The target was large ribosomal subunit protein bL17 from Synechococcus sp.: MRHRRRTPHLNKPADQRKALMRALTTALLREGRITTTKARAKAIRATTEKMITLAKDGSLAARRQALAYIYDKELVRSLFEQAPERYRDRPGGYTRILRTVRRRGDGAEMAVIELV

The starting binder was a nanobody: QVQLVETGGGLVQPGGSLRLSCTASGFTLNNSYKRWVRQAPGKGLEWLSGIYAFGSTTTYADSVKGRFTISRDNAKNTLYLQMNSLQPDDTAVYFCAAGGYYFDLGRLSRSGGAYWGQGTQVTVSS

Folding the sequences together gives this model.
Amino acid sequence: MRHRRRTPHLNKPADQRKALMRALTTALLREGRITTTKARAKAIRATTEKMITLAKDGSLAARRQALAYIYDKELVRSLFEQAPERYRDRPGGYTRILRTVRRRGDGAEMAVIELV
Amino acid sequence: QVQLVETGGGLVQPGGSLRLSCTASGFTLNNSYKRWVRQAPGKGLEWLSGIYAFGSTTTYADSVKGRFTISRDNAKNTLYLQMNSLQPDDTAVYFCAAGGYYFDLGRLSRSGGAYWGQGTQVTVSS
Repeated sequence: MRHRRRTPHLNKPADQRKALMRALTTALLREGRITTTKARAKAIRATTEKMITLAKDGSLAARRQALAYIYDKELVRSLFEQAPERYRDRPGGYTRILRTVRRRGDGAEMAVIELV
Repeated sequence: QVQLVETGGGLVQPGGSLRLSCTASGFTLNNSYKRWVRQAPGKGLEWLSGIYAFGSTTTYADSVKGRFTISRDNAKNTLYLQMNSLQPDDTAVYFCAAGGYYFDLGRLSRSGGAYWGQGTQVTVSS
């Protein structure tokens, strides 16, 4: 008992993955174009396009769902204001993935993912 | 091909004003995070202001808040920086930049996937 420190709370791997996905999706919507690993780019395509679909819906329920996912509240406001006009004639496919050079340190396959 | 071109730099007296322009070709500027960055002599890159990829949200560095105003004209595919109350320490090369970065870095890098202009010189002196 003596001198025993409290063990730090450790996040479960699934919680860490969910947080990474939210951060990447938020970054892509804010930046319009990011470079990350190929695997991460493919993984965030679905969530990014879901957020854009929610913005096109425009309902209060859709906005609440987007606010629950995207960390940046001002980004959500801008997304819901602009996505209906920007993607009016596009039913889906709001992202594009482009190949790029491997990362030097570990040789990871990298990709650019961008909003259409 | 993708190109960003800055114009509007020059020599101005302390307290003066300049308006910088950045015109994009080869992509739609409004679809990207668009920003102004400067580099003073012998210094690193300093982010100044940006507009999110989705339209209207503007952000400013504390060093320029209240003096500089970022804006855009989507019809001309052009980003602007109105600079008022200029002082000698605003002397720098001013760049516009558009688009992404390596996610894990969180800082500006010319090798990080963003498009960059060649820069325009702003000199503030008597």

The site centred on the target strand from R33 to T37, flanked by a hydrophobic helical face at L20 to A27 and a second helical patch at S78 to Y87. The nanobody's CDR3 paired with the strand, while CDR1 and CDR2 lay around target E31 and the second patch. Numbering is sequential along each chain, with no antibody scheme. All structures and effects on binding were computed, not measured.

Incorporating D104E in CDR3 was predicted to boost affinity. The aspartate had formed salt bridges with target R40 and R103. Glutamate kept only the R40 bridge, but lay against R40 and T36 and hydrogen-bonded to T36. Its extra reach apparently outweighed the lost bridge and a lost backbone hydrogen bond from binder F54 to target S78. This mutant became the parent.

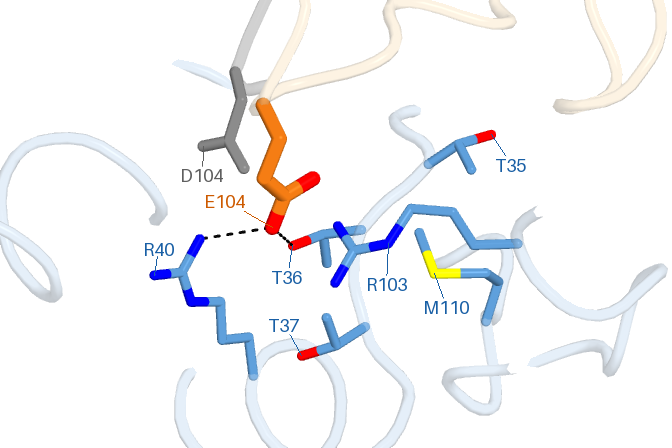
D104E, with the old side chain in gray, the new one in orange and target residues, including T36, R40 and R103, in blue. Throughout, dashed lines are the polar contacts of just the one model drawn; the text follows the consensus of the predictions, so the two can differ.

N31D in CDR1 had essentially no effect on predicted binding. The asparagine had rested against target R86 and hydrogen-bonded to it, and aspartate made a salt bridge instead. The exchange seemed an even one, and the parent kept N31.

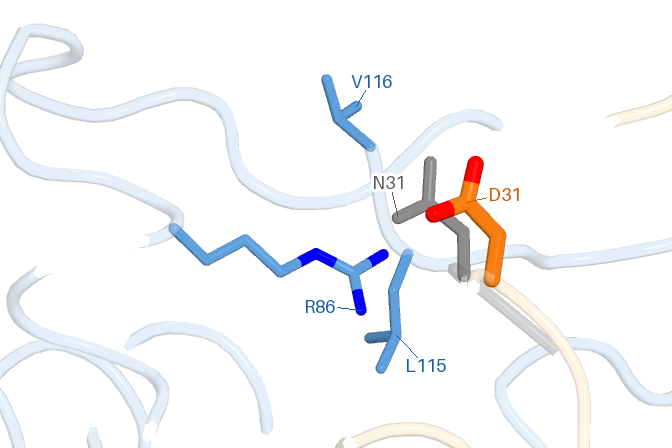
N31D beside target R86, L115 and V116.

Our calculations indicated that F103M with G112S, both in CDR3, strongly disfavored complex formation. The phenylalanine had covered target L20, A23, L24 and A27, and both original residues had made backbone hydrogen bonds to target T35. The mutant could not be placed reliably on the target, leaving no new contacts to interpret and no way to apportion blame. Both mutations were dropped.

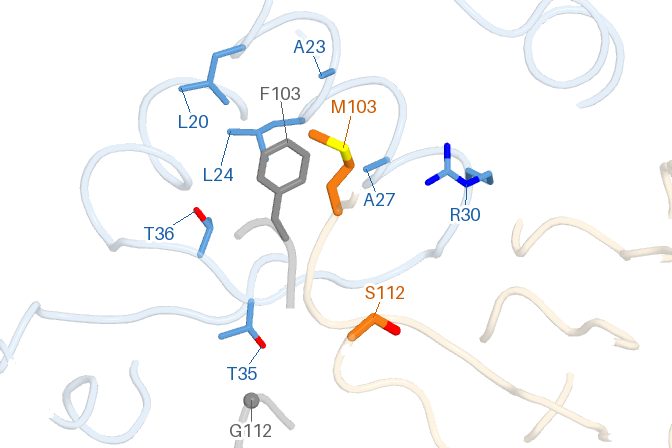
F103M and G112S with target L20, A23, L24, A27 and T35.

For S32N in CDR1, the computed verdict was a gain. Serine had only grazed target E31 and G32, and asparagine was similarly peripheral, brushing E31 and R33. Binder G113 also lost its backbone hydrogen bond to target R33. The contacts did not explain the improvement, but this mutant became the parent.

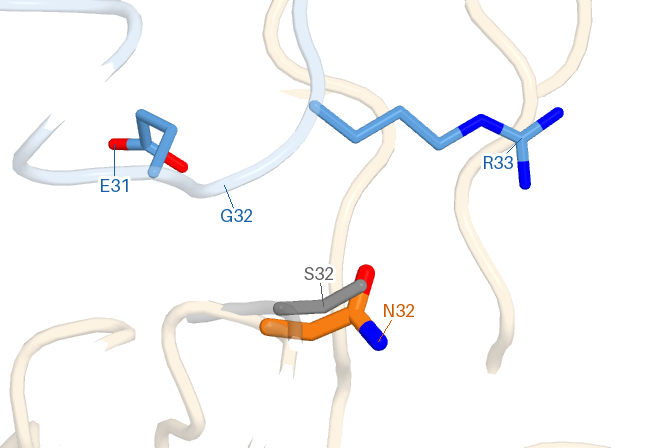
S32N near target E31, G32 and R33.

With N32Y in CDR1 and A114G in CDR3, predicted engagement with the target intensified. Where asparagine had hardly reached the surface, tyrosine lay against target R33 and hydrogen-bonded to target E114, a good use of a ring tipped with a hydroxyl. Binder A114 had lacked any stable contact, and glycine only skimmed target R33. Binder G113 regained its bond to that arginine, and binder Y101 met target A27. The tyrosine offered the more visible explanation, but neither mutation was tested alone. Both were carried forward.

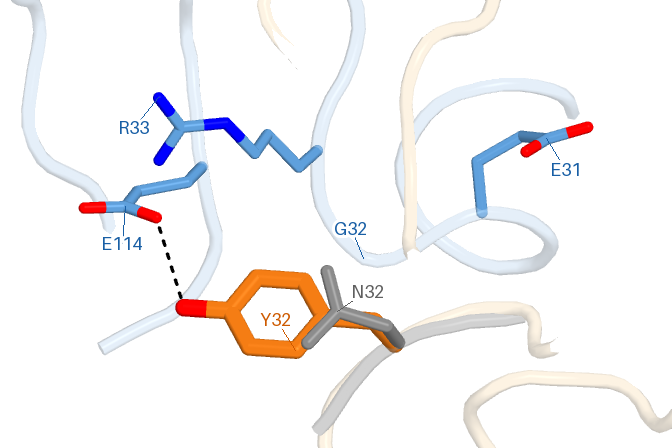
N32Y and A114G with target E31, R33 and E114.

Incorporating E104D, a reversion, was predicted to reduce affinity. Aspartate recovered the salt bridge to target R103 and kept the R40 bridge and T36 hydrogen bond. However, it gave up glutamate's packing against T36 and a hydrogen bond that this parent made to the target's T37 backbone. Again, fit along the strand seemed worth more than a second salt bridge, and E104 stayed.

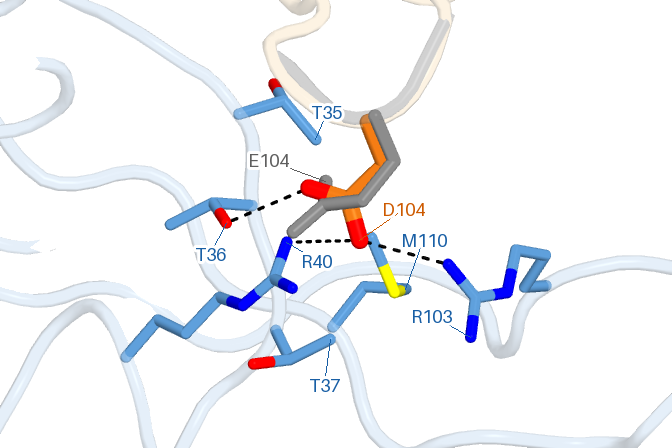
E104D among target T36, T37, R40 and R103.

F103A weakened modelled binding. Alanine preserved the main-chain pairing with target T35 but lost the ring's contacts with L20, A23, L24 and A27. A methyl group presumably left that hydrophobic face poorly covered, and the parent was retained.

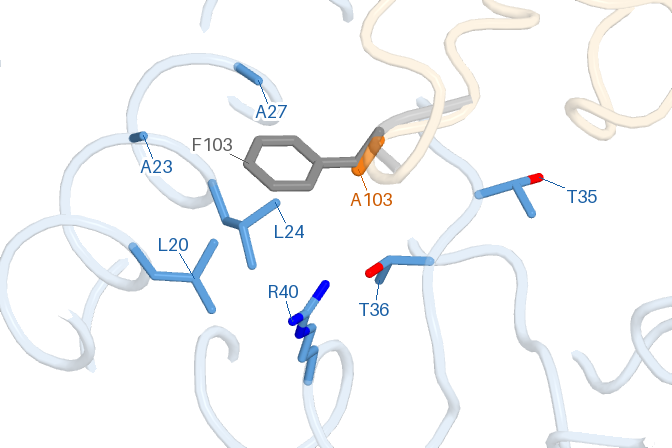
F103A facing target L20, A23, L24, A27 and T35.

Our calculations indicated that Y52D in CDR2 was roughly neutral toward complex formation. Tyrosine had leaned on target R30, whereas aspartate hydrogen-bonded to target S78. Binder S56 also settled against S78, and the backbone of binder A53 bonded to target R86. These gains may have offset the lost ring. The mutation was not kept.

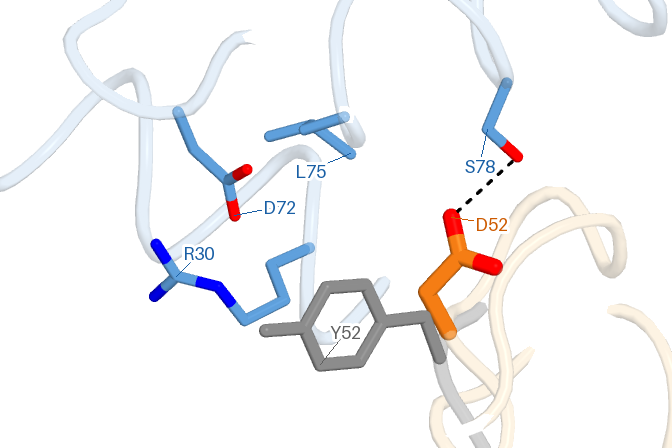
Y52D with target R30, D72, L75 and S78.

For Y102D in CDR3, the computed verdict was neutral. Tyrosine had touched target T35 and M110, while aspartate reached only T35, and binder Y101 lost contact with target A27. In possible compensation, binder E104 added packing against target T37 and a salt bridge to target R103. The parent kept Y102.

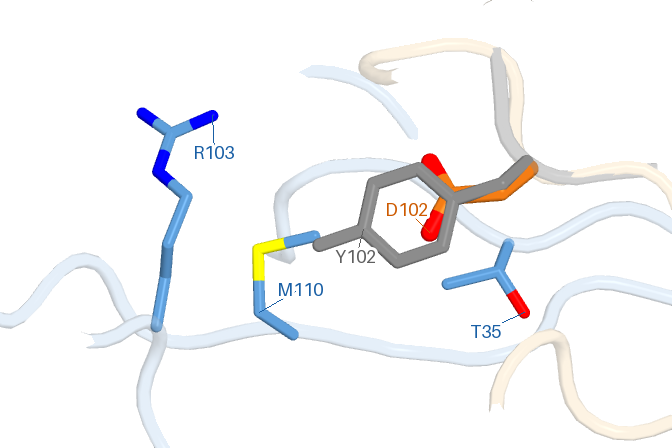
Y102D beside target T35, R103 and M110.

The F103L mutant's predicted engagement faded sharply. Of the ring's four hydrophobic partners, leucine retained only target L24, and the main-chain bond to T35 disappeared. Binder Y101 also came away from target A27 and I34, although binder G100 gained a backbone bond to target R33. Leucine thus cost more than alanine had, perhaps because it disturbed the strand pairing as well as covering the helix poorly. F103 stayed.

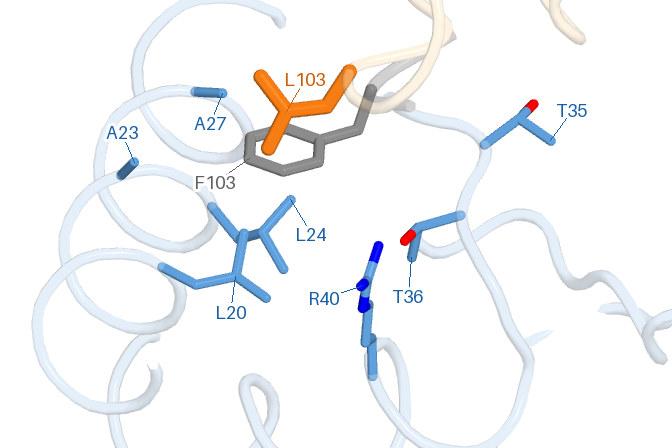
F103L facing target L20, A23, L24, A27 and T35.

Incorporating T57S in CDR2 left predicted affinity about the same. Threonine had made only glancing contact with target E74 and S78, and serine hydrogen-bonded to S78. Such a bond at the rim probably offered little over one to water, and the parent was unchanged.

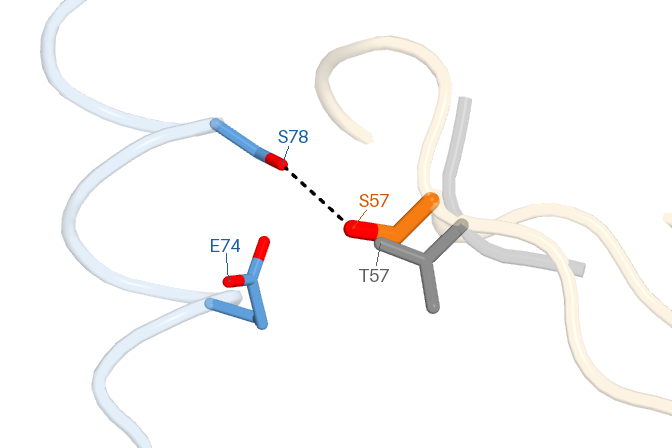
T57S near target E74 and S78.

L108Y in CDR3 improved modelled binding. Leucine had made no lasting contact, but tyrosine lay against target E31 and hydrogen-bonded to it. That glutamate lost its salt bridge with binder R35 and its packing with binder A53, and binder Y101 lost target A27. A side chain able both to cover the glutamate and to bond with it was apparently worth those losses. This mutant became the parent.

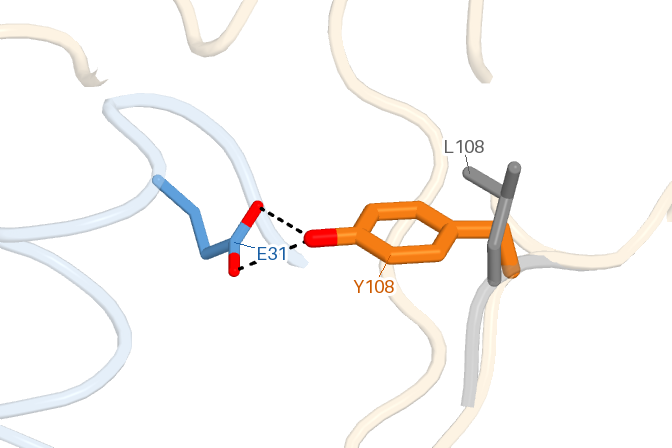
L108Y beside target E31.

Our calculations indicated that G113I in CDR3 disfavored complex formation. Isoleucine kept glycine's backbone hydrogen bond to target R33 and added contact with target V112, but binder Y115 no longer rested on R33. The β-branched side chain may have strained this part of the loop, and it was dropped.

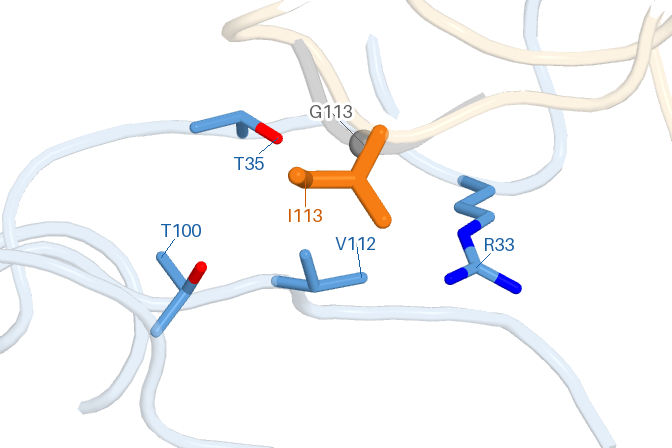
G113I with target R33, T35, T100 and V112.

For F54R in CDR2, the computed verdict was a large loss. Phenylalanine had nestled among target L29, S78, L79, Q82, A83, Y87 and L115. Arginine kept the backbone bond to Q82 but lay against only Q82 and R86, bringing two positive charges together. Binder N31 lost its hold on target R86, and binder Y115 its packing on target R33. New contacts from binder Y52 to target D72 and L75, and from binder Y101 to target A27, did not compensate. The vacated pocket and the repulsion probably both contributed, and F54 stayed.

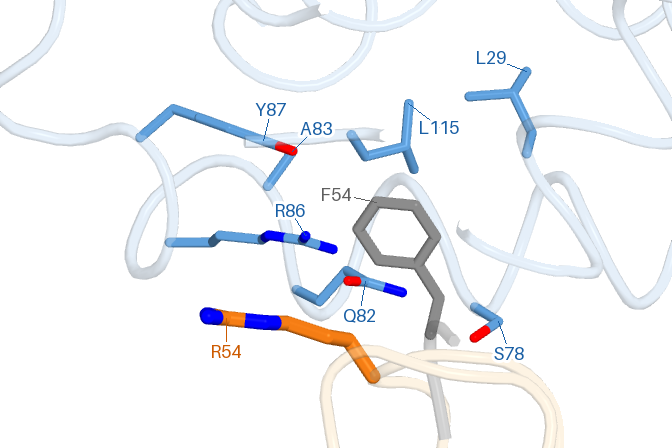
F54R among target L29, Q82, A83, R86, Y87 and L115.

The G113Y mutant's predicted engagement remained about steady. Tyrosine preserved the backbone bond to target R33 and added contacts with target T100 and V112, while binder T57 gained a hydrogen bond to target S78. Unlike isoleucine, it left binder Y115 against R33, suggesting that bulk alone had not been the problem. The extra contacts brought no clear benefit, and the parent kept glycine.

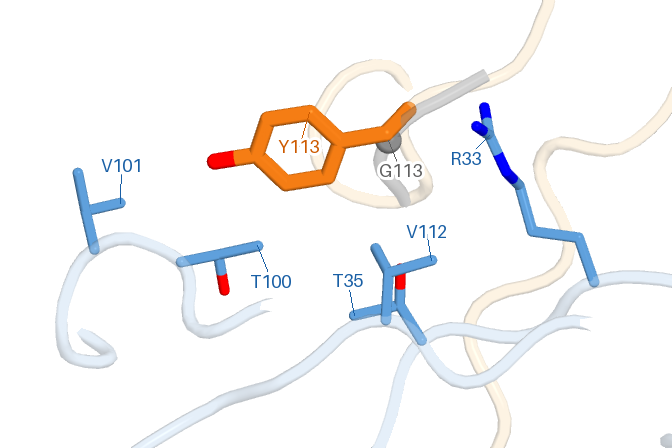
G113Y with target R33, T100 and V112.

The best design was the parent established by L108Y, carrying S32Y, D104E, L108Y and A114G. It had a confidently modelled interface and was predicted to bind far better than the start: QVQLVETGGGLVQPGGSLRLSCTASGFTLNNYYKRWVRQAPGKGLEWLSGIYAFGSTTTYADSVKGRFTISRDNAKNTLYLQMNSLQPDDTAVYFCAAGGYYFELGRYSRSGGGYWGQGTQVTVSS

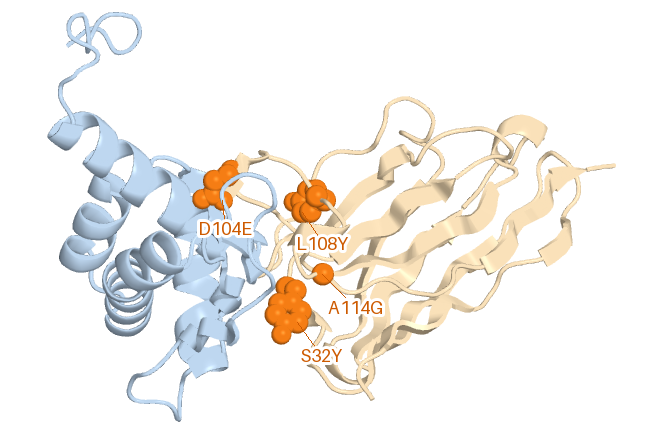
The final complex, with the target in pale blue, the binder in pale orange and side chains that differ from the start as orange spheres.

Overall, the predictions favored a binder with two phenylalanine anchors, F103 on the target's L20 to A27 helical face and F54 in the pocket lined by L29, L79, Y87 and L115, with the CDR3 backbone paired to target T35. Around these, they preferred glutamate over aspartate at binder position 104, fitting against target T36 and R40, and tyrosine at 108, against target E31. Tyrosine at 32, spanning target R33 and E114, was favored jointly with glycine at 114. Binder positions 31, 52, 57 and 102 tolerated the mutations tried without benefiting, and glycine sufficed at 113. The predictions argued against smaller aliphatic residues at 103, isoleucine at 113, and a positive charge at 54 beside target R86.